The target is a bacterial polymerase nucleotidyl transferase domain-containing protein.

Target sequence: MQTAALDLPAEQIAEFCRKWQIQRLWLFGSVLRDDVSPHSDVDVLVEFAPEARWNLLDLAGIEQELSALIGRTVDLVDRQSVEQSDNWIRRQHILATARLWYAAR

Starting minibinder sequence: QSRRRRLRRAARAVLRAYREYERGGSISEEELARRVREAARRFPDSEELREFLRELGLERLLRRR

The predicted pose of the binder on its target:
Amino acid sequence: MQTAALDLPAEQIAEFCRKWQIQRLWLFGSVLRDDVSPHSDVDVLVEFAPEARWNLLDLAGIEQELSALIGRTVDLVDRQSVEQSDNWIRRQHILATARLWYAAR
Amino acid sequence: QSRRRRLRRAARAVLRAYREYERGGSISEEELARRVREAARRFPDSEELREFLRELGLERLLRRR
């Protein structure tokens, strides 16, 4: 996997995830390919705790905070919205190819 | 890309502009207003976007006075 630019200390990611009630993060999309531009958005799949209630402003803030942590623009996609998507080809591809980045203990 | 993903990207762009405006950077209130109105124009029936703007105190920029 060509993600050396995302080589962050695990504790910073864990603190971020605890703050926002994130149970899992995955990488997917172009960041996993060898031919990706270093200026491309980093596609991140997120699974929030079931009790999390984040509105549009919260989600925008979470994206910006994670982007600042990794030095790249993050495009955050909620796992539940992917699982509920009518586009079954995209759903299957994302869920089958995403690479786990963080999981809560 | 889904409508919700496009909406989130538009909100992200507005939030970045708003933060730059607040810190006294390169974005004037007039430029912020243009970006807010463009987002609202792209998603005219989105209560989620209206709530986002309201929480930032930016809904006032949708009205010309």
């Amino acid at each position: 996997m060509q993600t050396a630019a995302l080589d962050l200390p695990a504790e910073q990611i864990a603190e971020f995830c605890r703050k926002w009630q994130i149970q899992r993060l995955w990488l997917f999309g172009s960041v996993l390919r060898d031919d990706v531009s270093p200026h491309s958005d980093v596609d991140v799949l997120v699974e929030f705790a079931p009790e999390a209630r984040w509105n549009l402003l919260d989600l925008a803030g979470i994206e910006q905070e994670l982007s600042a942590l990794i030095g790249r623009t993050v495009d955050l996609v909620d796992r539940q919205s992917v699982e509920q998507s009518d586009n079954w080809i995209r759903r299957q591809h994302i869920l089958a190819t995403a690479r786990l980045w963080y999981a809560a203990r | 890309q889904s409508r919700r993903r496009r909406l989130r990207r538009a909100a992200r762009a507005v939030l970045r502009a708003y933060r730059e405006y607040e810190r006294g950077g390169s974005i004037s209130e007039e430029e912020l207003a243009r970006r807010v109105r463009e987002a609202a124009r792209r998603f005219p029936d989105s209560e989620e976007l209206r709530e986002f703007l309201r929480e930032l105190g930016l809904e006032r920029l949708l009205r010309r006075r």

Every structure and outcome here is a computer prediction of the interface, and none has been measured in a laboratory.

## Mutant 1: F52L

Binder Phe52, in helix 3, rests against target Leu56 and Leu57. Is F52L predicted to disrupt association with the target?

Result: Yes, severely. The binder can no longer be placed with confidence. Leucine is also hydrophobic, so the target's leucine pair probably needs the size or flat shape of the phenyl ring.

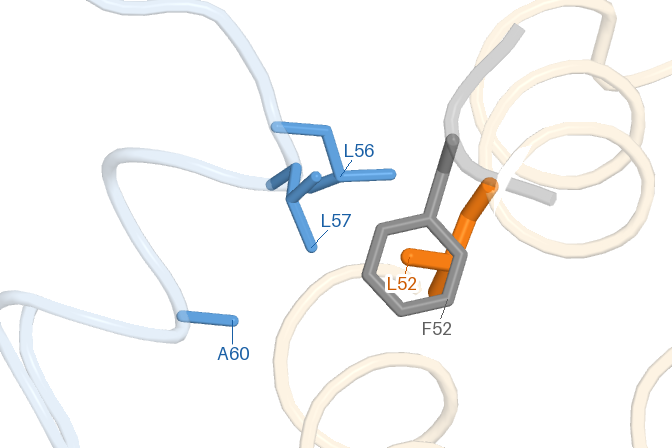
F52L beside target Leu56, Leu57 and Ala60, with the old side chain gray, the new one orange and target residues blue. Each close-up shows one of several predicted models, with close polar atoms joined by dashes; the description keeps to bonds found in a majority of the models.

## Mutant 2: R5S+L7F

In binder helix 1, Arg5 forms salt bridges with target Asp43 and Asp75 near the target's like-charged Arg90, while Leu7 touches target Leu56. With R5S+L7F, would predicted binding get stronger?

Result: No, it would weaken greatly. No reliable arrangement emerges. Serine cannot form those salt bridges and phenylalanine may crowd its site, so either could be responsible.

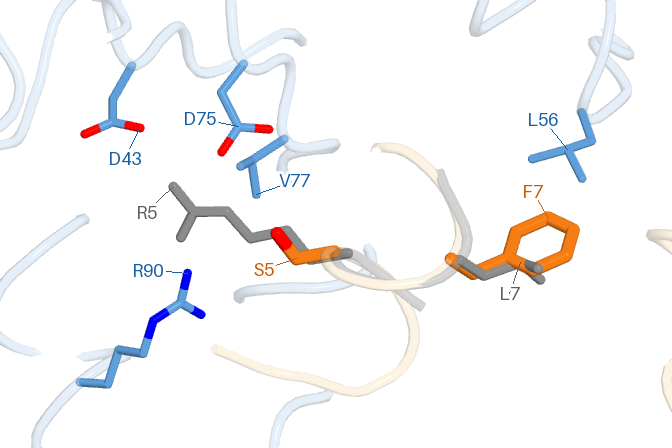
R5S+L7F laid onto the parent's pose, near target Asp43, Leu56 and Asp75.

## Mutant 3: R5K+R9K+L15N

Binder Arg5 pairs with target Asp43 and Asp75, and binder Arg9 with target Asp41 and Asp75. Further along helix 1, Leu15 nestles against target Leu57, Ala60 and Gln64. Would you expect R5K+R9K+L15N to help engagement?

Result: No, it is predicted to hinder it. The binder's position becomes uncertain. Lysine preserves the charge, which suggests that arginine's geometry, the hydrophobic side chain at 15, or both matter.

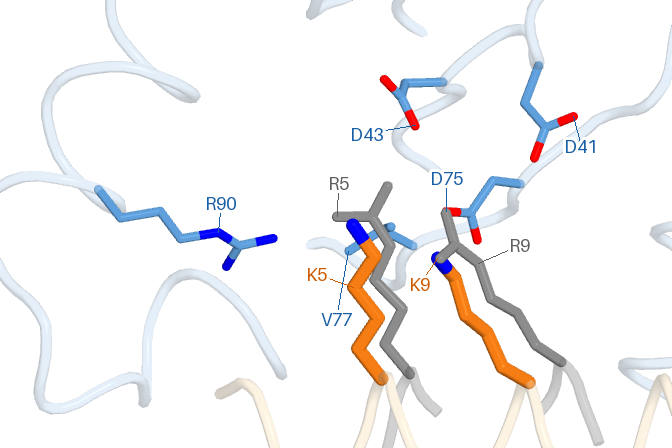
R5K and R9K near target Asp41, Asp43 and Asp75.

## Mutant 4: R12E+R16A+E48L

Binder Arg12 forms salt bridges with target Asp41 and Glu63, and hydrogen bonds with target Gln64 and the Val74 backbone. Binder Arg16 grazes target Gln64, and binder Glu48 leans on target Leu56. How would you describe the impact of R12E+R16A+E48L?

Result: Strongly negative, by prediction. The complex is poorly defined. Glutamate at 12 plausibly repels the target's acids, although the other replacements may contribute.

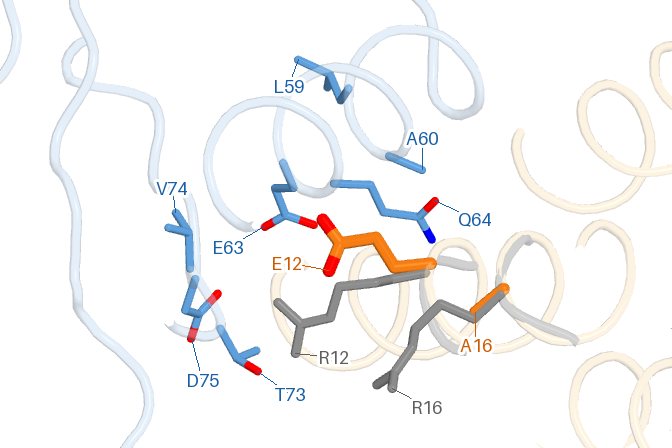
R12E and R16A laid onto the parent's pose, near target Glu63, Gln64 and Val74.

## Mutant 5: R4M

Binder Arg4, early in helix 1, only brushes target Leu59. Is the R4M mutant predicted to bind more strongly or more weakly than the parent sequence?

Result: Neither, it is about on par. Met4 makes no lasting contact with the target, so the arginine probably contributes little. The starting design remains the parent sequence.

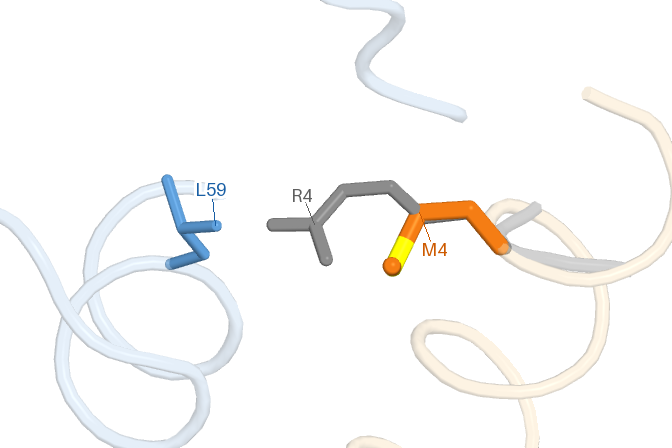
R4M beside target Leu59.

## Mutant 6: L7R+R8E+F52L

Binder Leu7, Arg8 and Phe52 all touch target Leu56. Arg8 also hydrogen-bonds to the target's Leu76 backbone, and Phe52 meets target Leu57. Does L7R+R8E+F52L disrupt the modelled association?

Result: Yes, badly. No trustworthy placement remains. F52L is very damaging alone, so this says little about the new charges at 7 and 8.

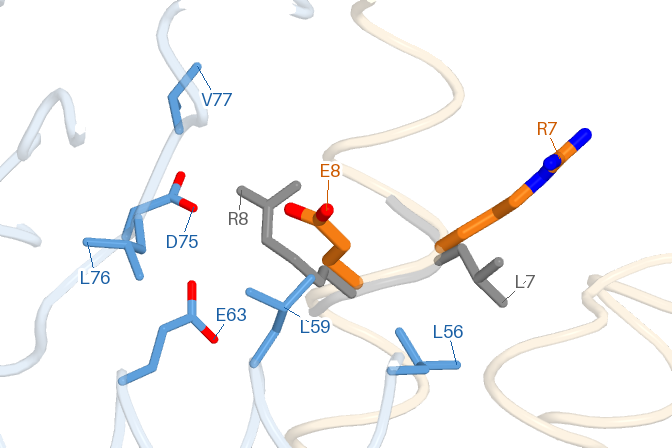
L7R and R8E laid onto the parent's pose, near target Leu56, Leu59 and Leu76.

## Mutant 7: R19V+L49Y+F52Y

Binder Arg19 hydrogen-bonds to target Gln64. In helix 3, binder Leu49 skims target Leu56, while Phe52 covers that residue and target Leu57. With R19V+L49Y+F52Y, would computed binding get stronger?

Result: No, it would be far weaker. The fit is too uncertain to read contacts from. Valine gives up a side-chain hydrogen bond, and the tyrosines may bring unwelcome bulk and polarity to a hydrophobic patch.

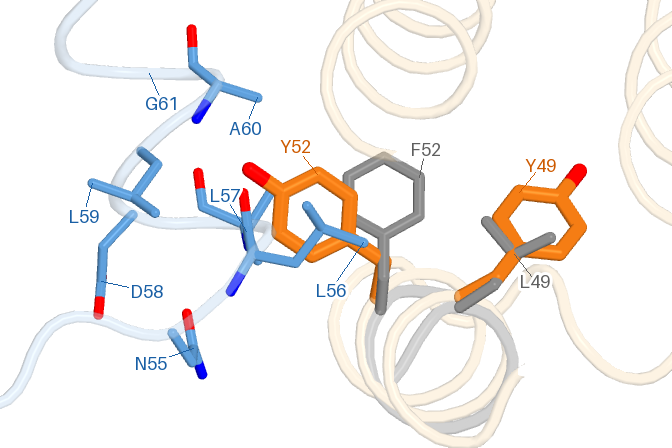
L49Y and F52Y laid onto the parent's pose, near target Leu56, Leu57 and Ala60.

## Mutant 8: L15N+E48Q+E51K

Binder Leu15 sits against target Leu57, Ala60 and Gln64. Binder Glu48 touches target Leu56, and binder Glu51 just reaches target Asn55. Would you expect L15N+E48Q+E51K to help engagement?

Result: No, it is predicted to hinder it greatly. The binder has no dependable position. Both mutants carrying L15N lose ground, hinting that a polar amide suits this site poorly, but neither tests it alone.

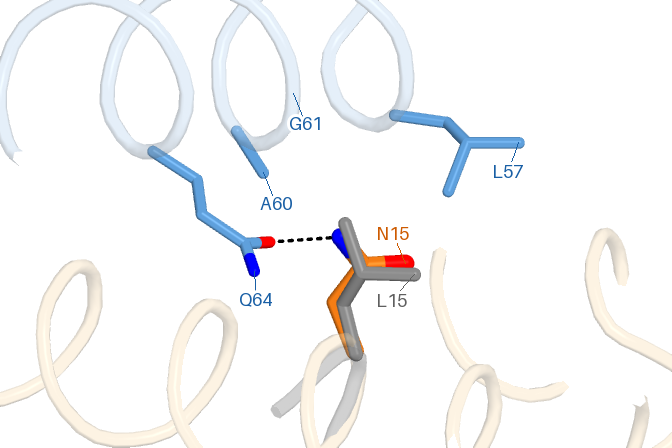
L15N beside target Leu57, Ala60 and Gln64.

## Mutant 9: Q1S+R4E+R19Q

Binder Gln1, in the opening loop, has no stable target contact. Binder Arg4 brushes target Leu59, and binder Arg19 hydrogen-bonds to target Gln64. How would you describe the impact of Q1S+R4E+R19Q?

Result: Positive, by prediction, and this becomes the parent sequence. Glu4 hydrogen-bonds to target Ser81, which Ser1 lightly touches. Gln19 keeps the bond to target Gln64, though binder Arg12 loses its backbone bond there. The new Ser81 bond may explain the gain, but no replacement is isolated.

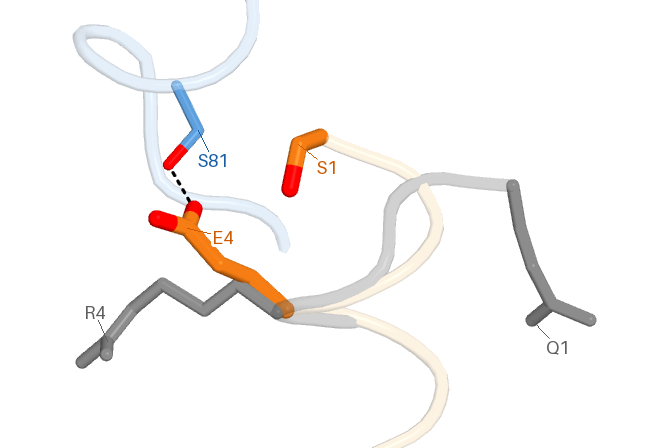
Q1S and R4E near target Ser81, with the old binder laid onto the new pose.

## Mutant 10: R9E+A11E

In the new parent sequence, binder Arg9 pairs with target Asp75, and binder Ala11 lies against target Leu56. Is the R9E+A11E mutant predicted to be a stronger or weaker binder?

Result: Much weaker. No convincing complex forms. Glu9 probably repels the aspartate, while Glu11 would push a larger, charged group against a leucine.

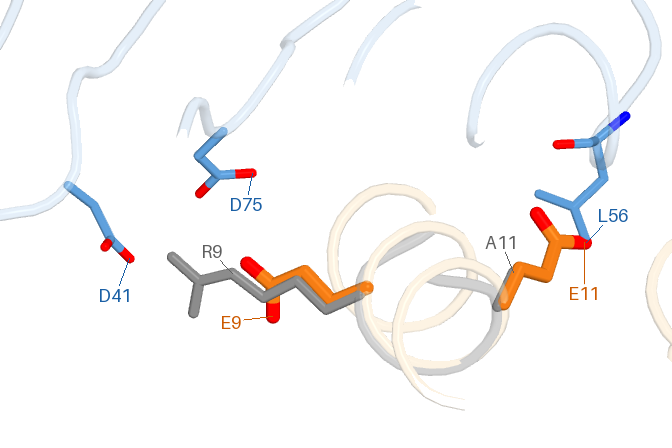
R9E+A11E laid onto the parent's pose, near target Asp41, Leu56 and Asp75.

## Mutant 11: R12V+L49M+F52W

Binder Arg12 bonds with target Glu63 and the Val74 backbone. Binder Leu49 skims target Leu56, and binder Phe52 covers target Leu56 and Leu57. Does R12V+L49M+F52W disrupt the predicted association?

Result: Yes, severely. The binder's placement is unresolved. Valine cannot make arginine's side-chain bonds and tryptophan may be too large, but the effects cannot be separated.

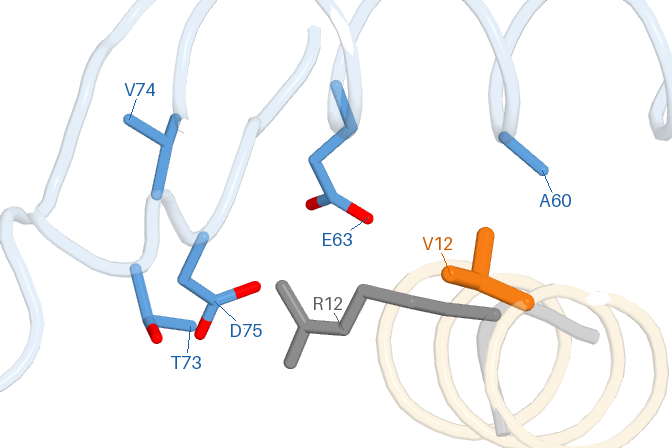
R12V laid onto the parent's pose, near target Glu63 and Val74.

## Mutant 12: R5W+R9L

Binder Arg5 pairs with target Asp43 and Asp75, lying against target Val77 and near Arg90. Binder Arg9 also pairs with target Asp75. With R5W+R9L, would modelled binding get stronger?

Result: No, it would weaken instead. Trp5 rests on target Val77 and Arg90, while Leu9 finds no steady partner. Binder Arg12 gains a salt bridge to target Asp75 but loses its bond to target Val74. The new packing apparently cannot repay the lost charge pairing.

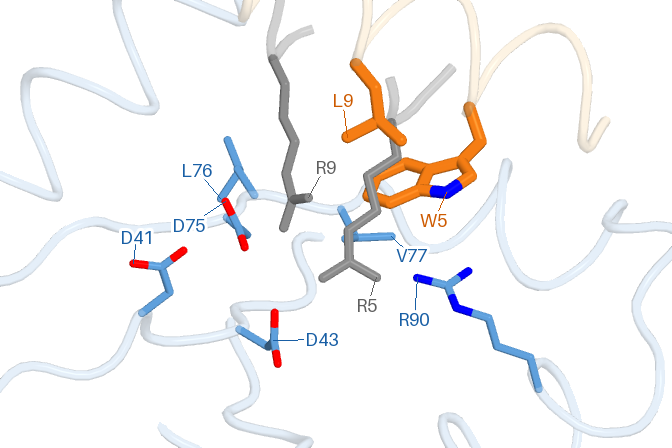
R5W+R9L near target Asp43, Asp75, Val77 and Arg90.

## Mutant 13: E4D

Binder Glu4 hydrogen-bonds to target Ser81. Would you expect E4D to help engagement?

Result: No, it is predicted to hinder it. Asp4 only grazes the serine. Aspartate has the same charge but is one methylene shorter, so reach seems to matter for an acid here.

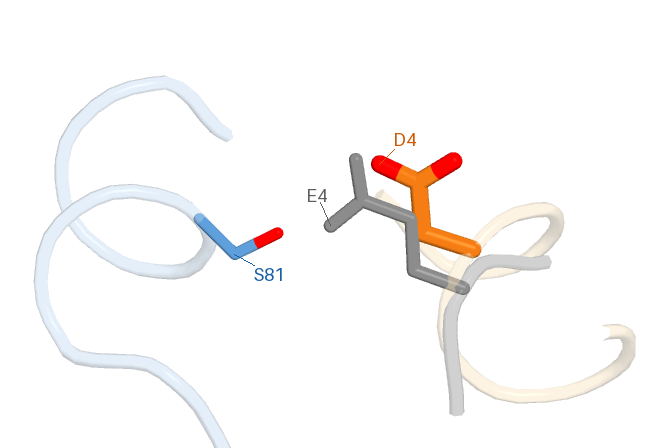
E4D beside target Ser81.

## Mutant 14: R8L

Binder Arg8 now lies against target Leu59 and hydrogen-bonds to the target's Leu76 backbone. How would you describe the impact of R8L?

Result: Positive, by prediction, and R8L joins the parent sequence. Leu8 settles among target Leu59, Ala60, Glu63 and Leu76. Filling this largely hydrophobic site, with no charge to strip of water, probably outweighs the lost hydrogen bond.

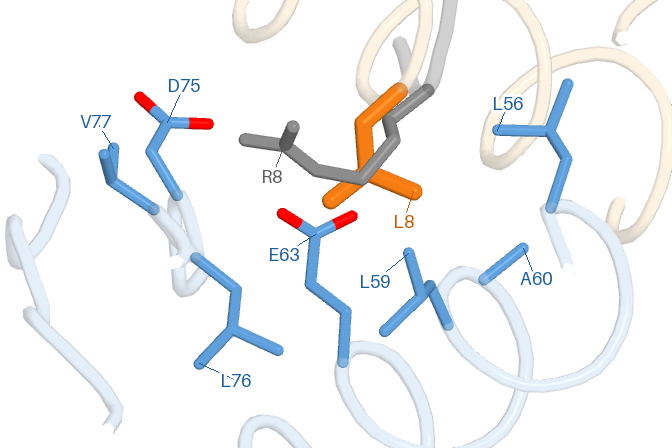
R8L among target Leu59, Ala60, Glu63 and Leu76.

## Mutant 15: L8I+R12N+E55Y

Binder Leu8 fills the site around target Leu59 and Leu76, and binder Arg12 bonds with target Glu63 and Val74. In helix 3, binder Glu55 hydrogen-bonds to target Asn55 and touches target Leu57. Is L8I+R12N+E55Y predicted to bind more strongly or more weakly than the parent sequence?

Result: Far more weakly. There is no reliable fit to inspect. Isoleucine branches nearer the backbone and may fit poorly, while the other replacements may sacrifice polar bonds.

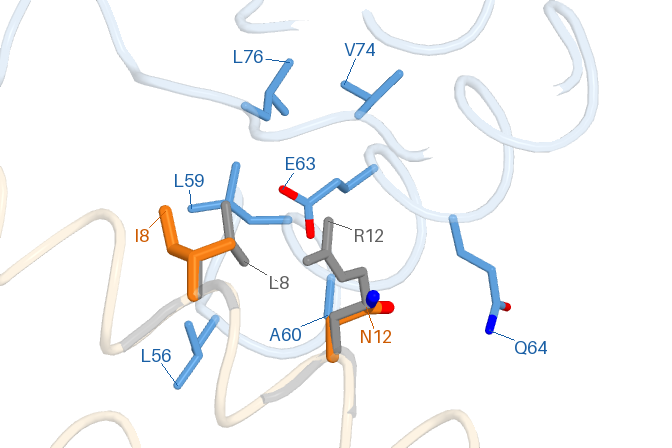
L8I and R12N laid onto the parent's pose, near target Leu59, Glu63 and Leu76.

## Mutant 16: R12S+R16E

Binder Arg12 lies along target Glu63, forms a salt bridge with it and hydrogen-bonds to the target's Val74 backbone. Binder Arg16 grazes target Gln64. Does R12S+R16E disrupt the computed association?

Result: No, it is predicted to promote association, and this becomes the parent sequence. Ser12 hydrogen-bonds to target Glu63, while Glu16 only skims target Gln64. Binder Arg9 gains a salt bridge with target Glu63 and presses against target Asp75. Binder Leu8 and Glu48 lose their packing with target Glu63 and Leu56, respectively. A small serine may make room for Arg9, though the charge reversal at 16 could also contribute.

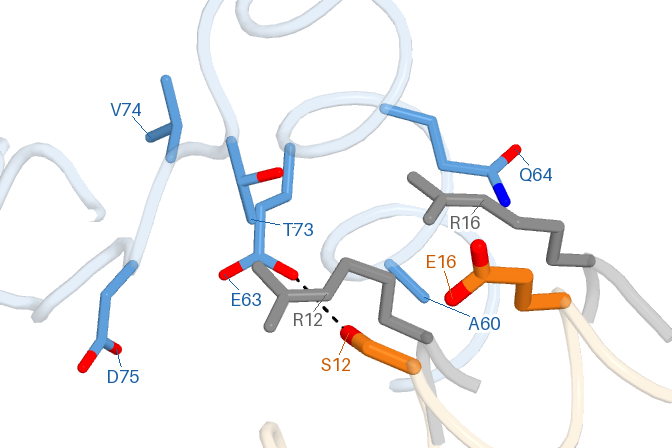
R12S+R16E near target Glu63, Gln64 and Asp75.

## Mutant 17: S12H+F52Q+E55A

Binder Ser12 hydrogen-bonds to target Glu63, binder Phe52 covers target Leu56 and Leu57, and binder Glu55 meets target Asn55 and Leu57. With S12H+F52Q+E55A, would predicted binding get stronger?

Result: No, it would weaken greatly. The binder cannot be positioned with any certainty. Losing the phenyl ring is a likely cause, given F52L, but the other replacements may add to the damage.

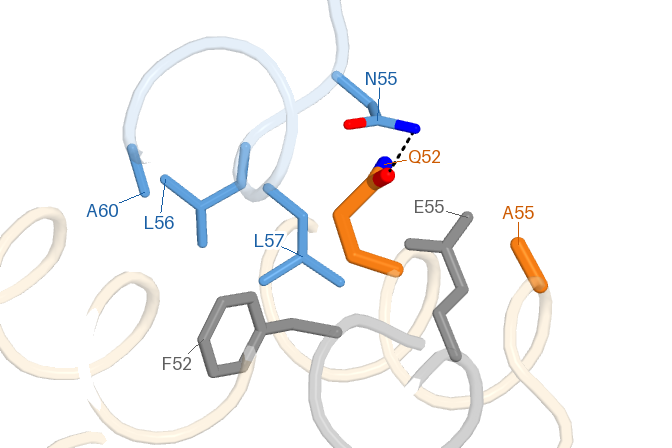
F52Q and E55A near target Asn55, Leu56 and Leu57.

## What the target wants

The best design is mutant 16, which carries Q1S+R4E+R8L+R12S+R16E+R19Q. It is predicted to bind far better than the starting design, with a confidently modelled interface.

Final sequence: SSRERRLLRAASAVLEAYQEYERGGSISEEELARRVREAARRFPDSEELREFLRELGLERLLRRR

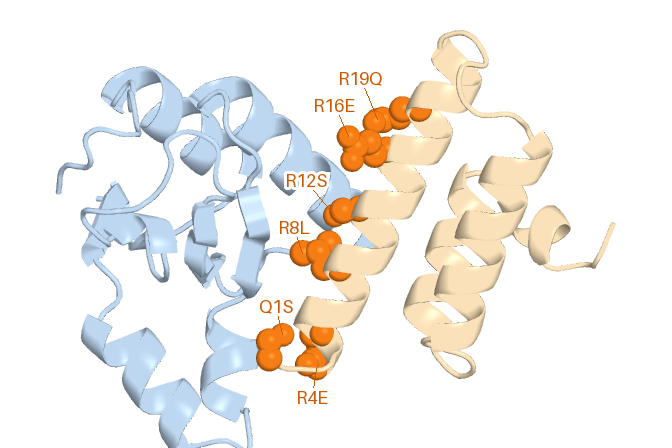
The final complex, with the target pale blue, the binder pale orange and side chains that differ from the start as orange spheres.

The predictions favor hydrophobic cover for target Leu56, Leu57, Leu59 and Ala60, supplied by binder Leu7, Leu8, Ala11 and Leu15 in helix 1 and binder Phe52 and Leu56 in helix 3. Single replacements give the clearest support to leucine over arginine at 8 and phenylalanine over leucine at 52.

Beside that patch, they favor binder arginines at 5 and 9, facing target Asp43, Glu63 and Asp75. Hydrogen bonds complete the interface: binder Glu4 to target Ser81, binder Ser12 to target Glu63, binder Gln19 to target Gln64, and binder Glu55 to target Asn55.

The predictions disfavor shortening binder Glu4 to aspartate, and every mutant that replaces Phe52 fares much worse. On the weaker evidence of combined replacements, they also argue against giving up the arginines at 5 and 9, even for lysine, and against polar or charged side chains at binder positions 7, 11 and 15.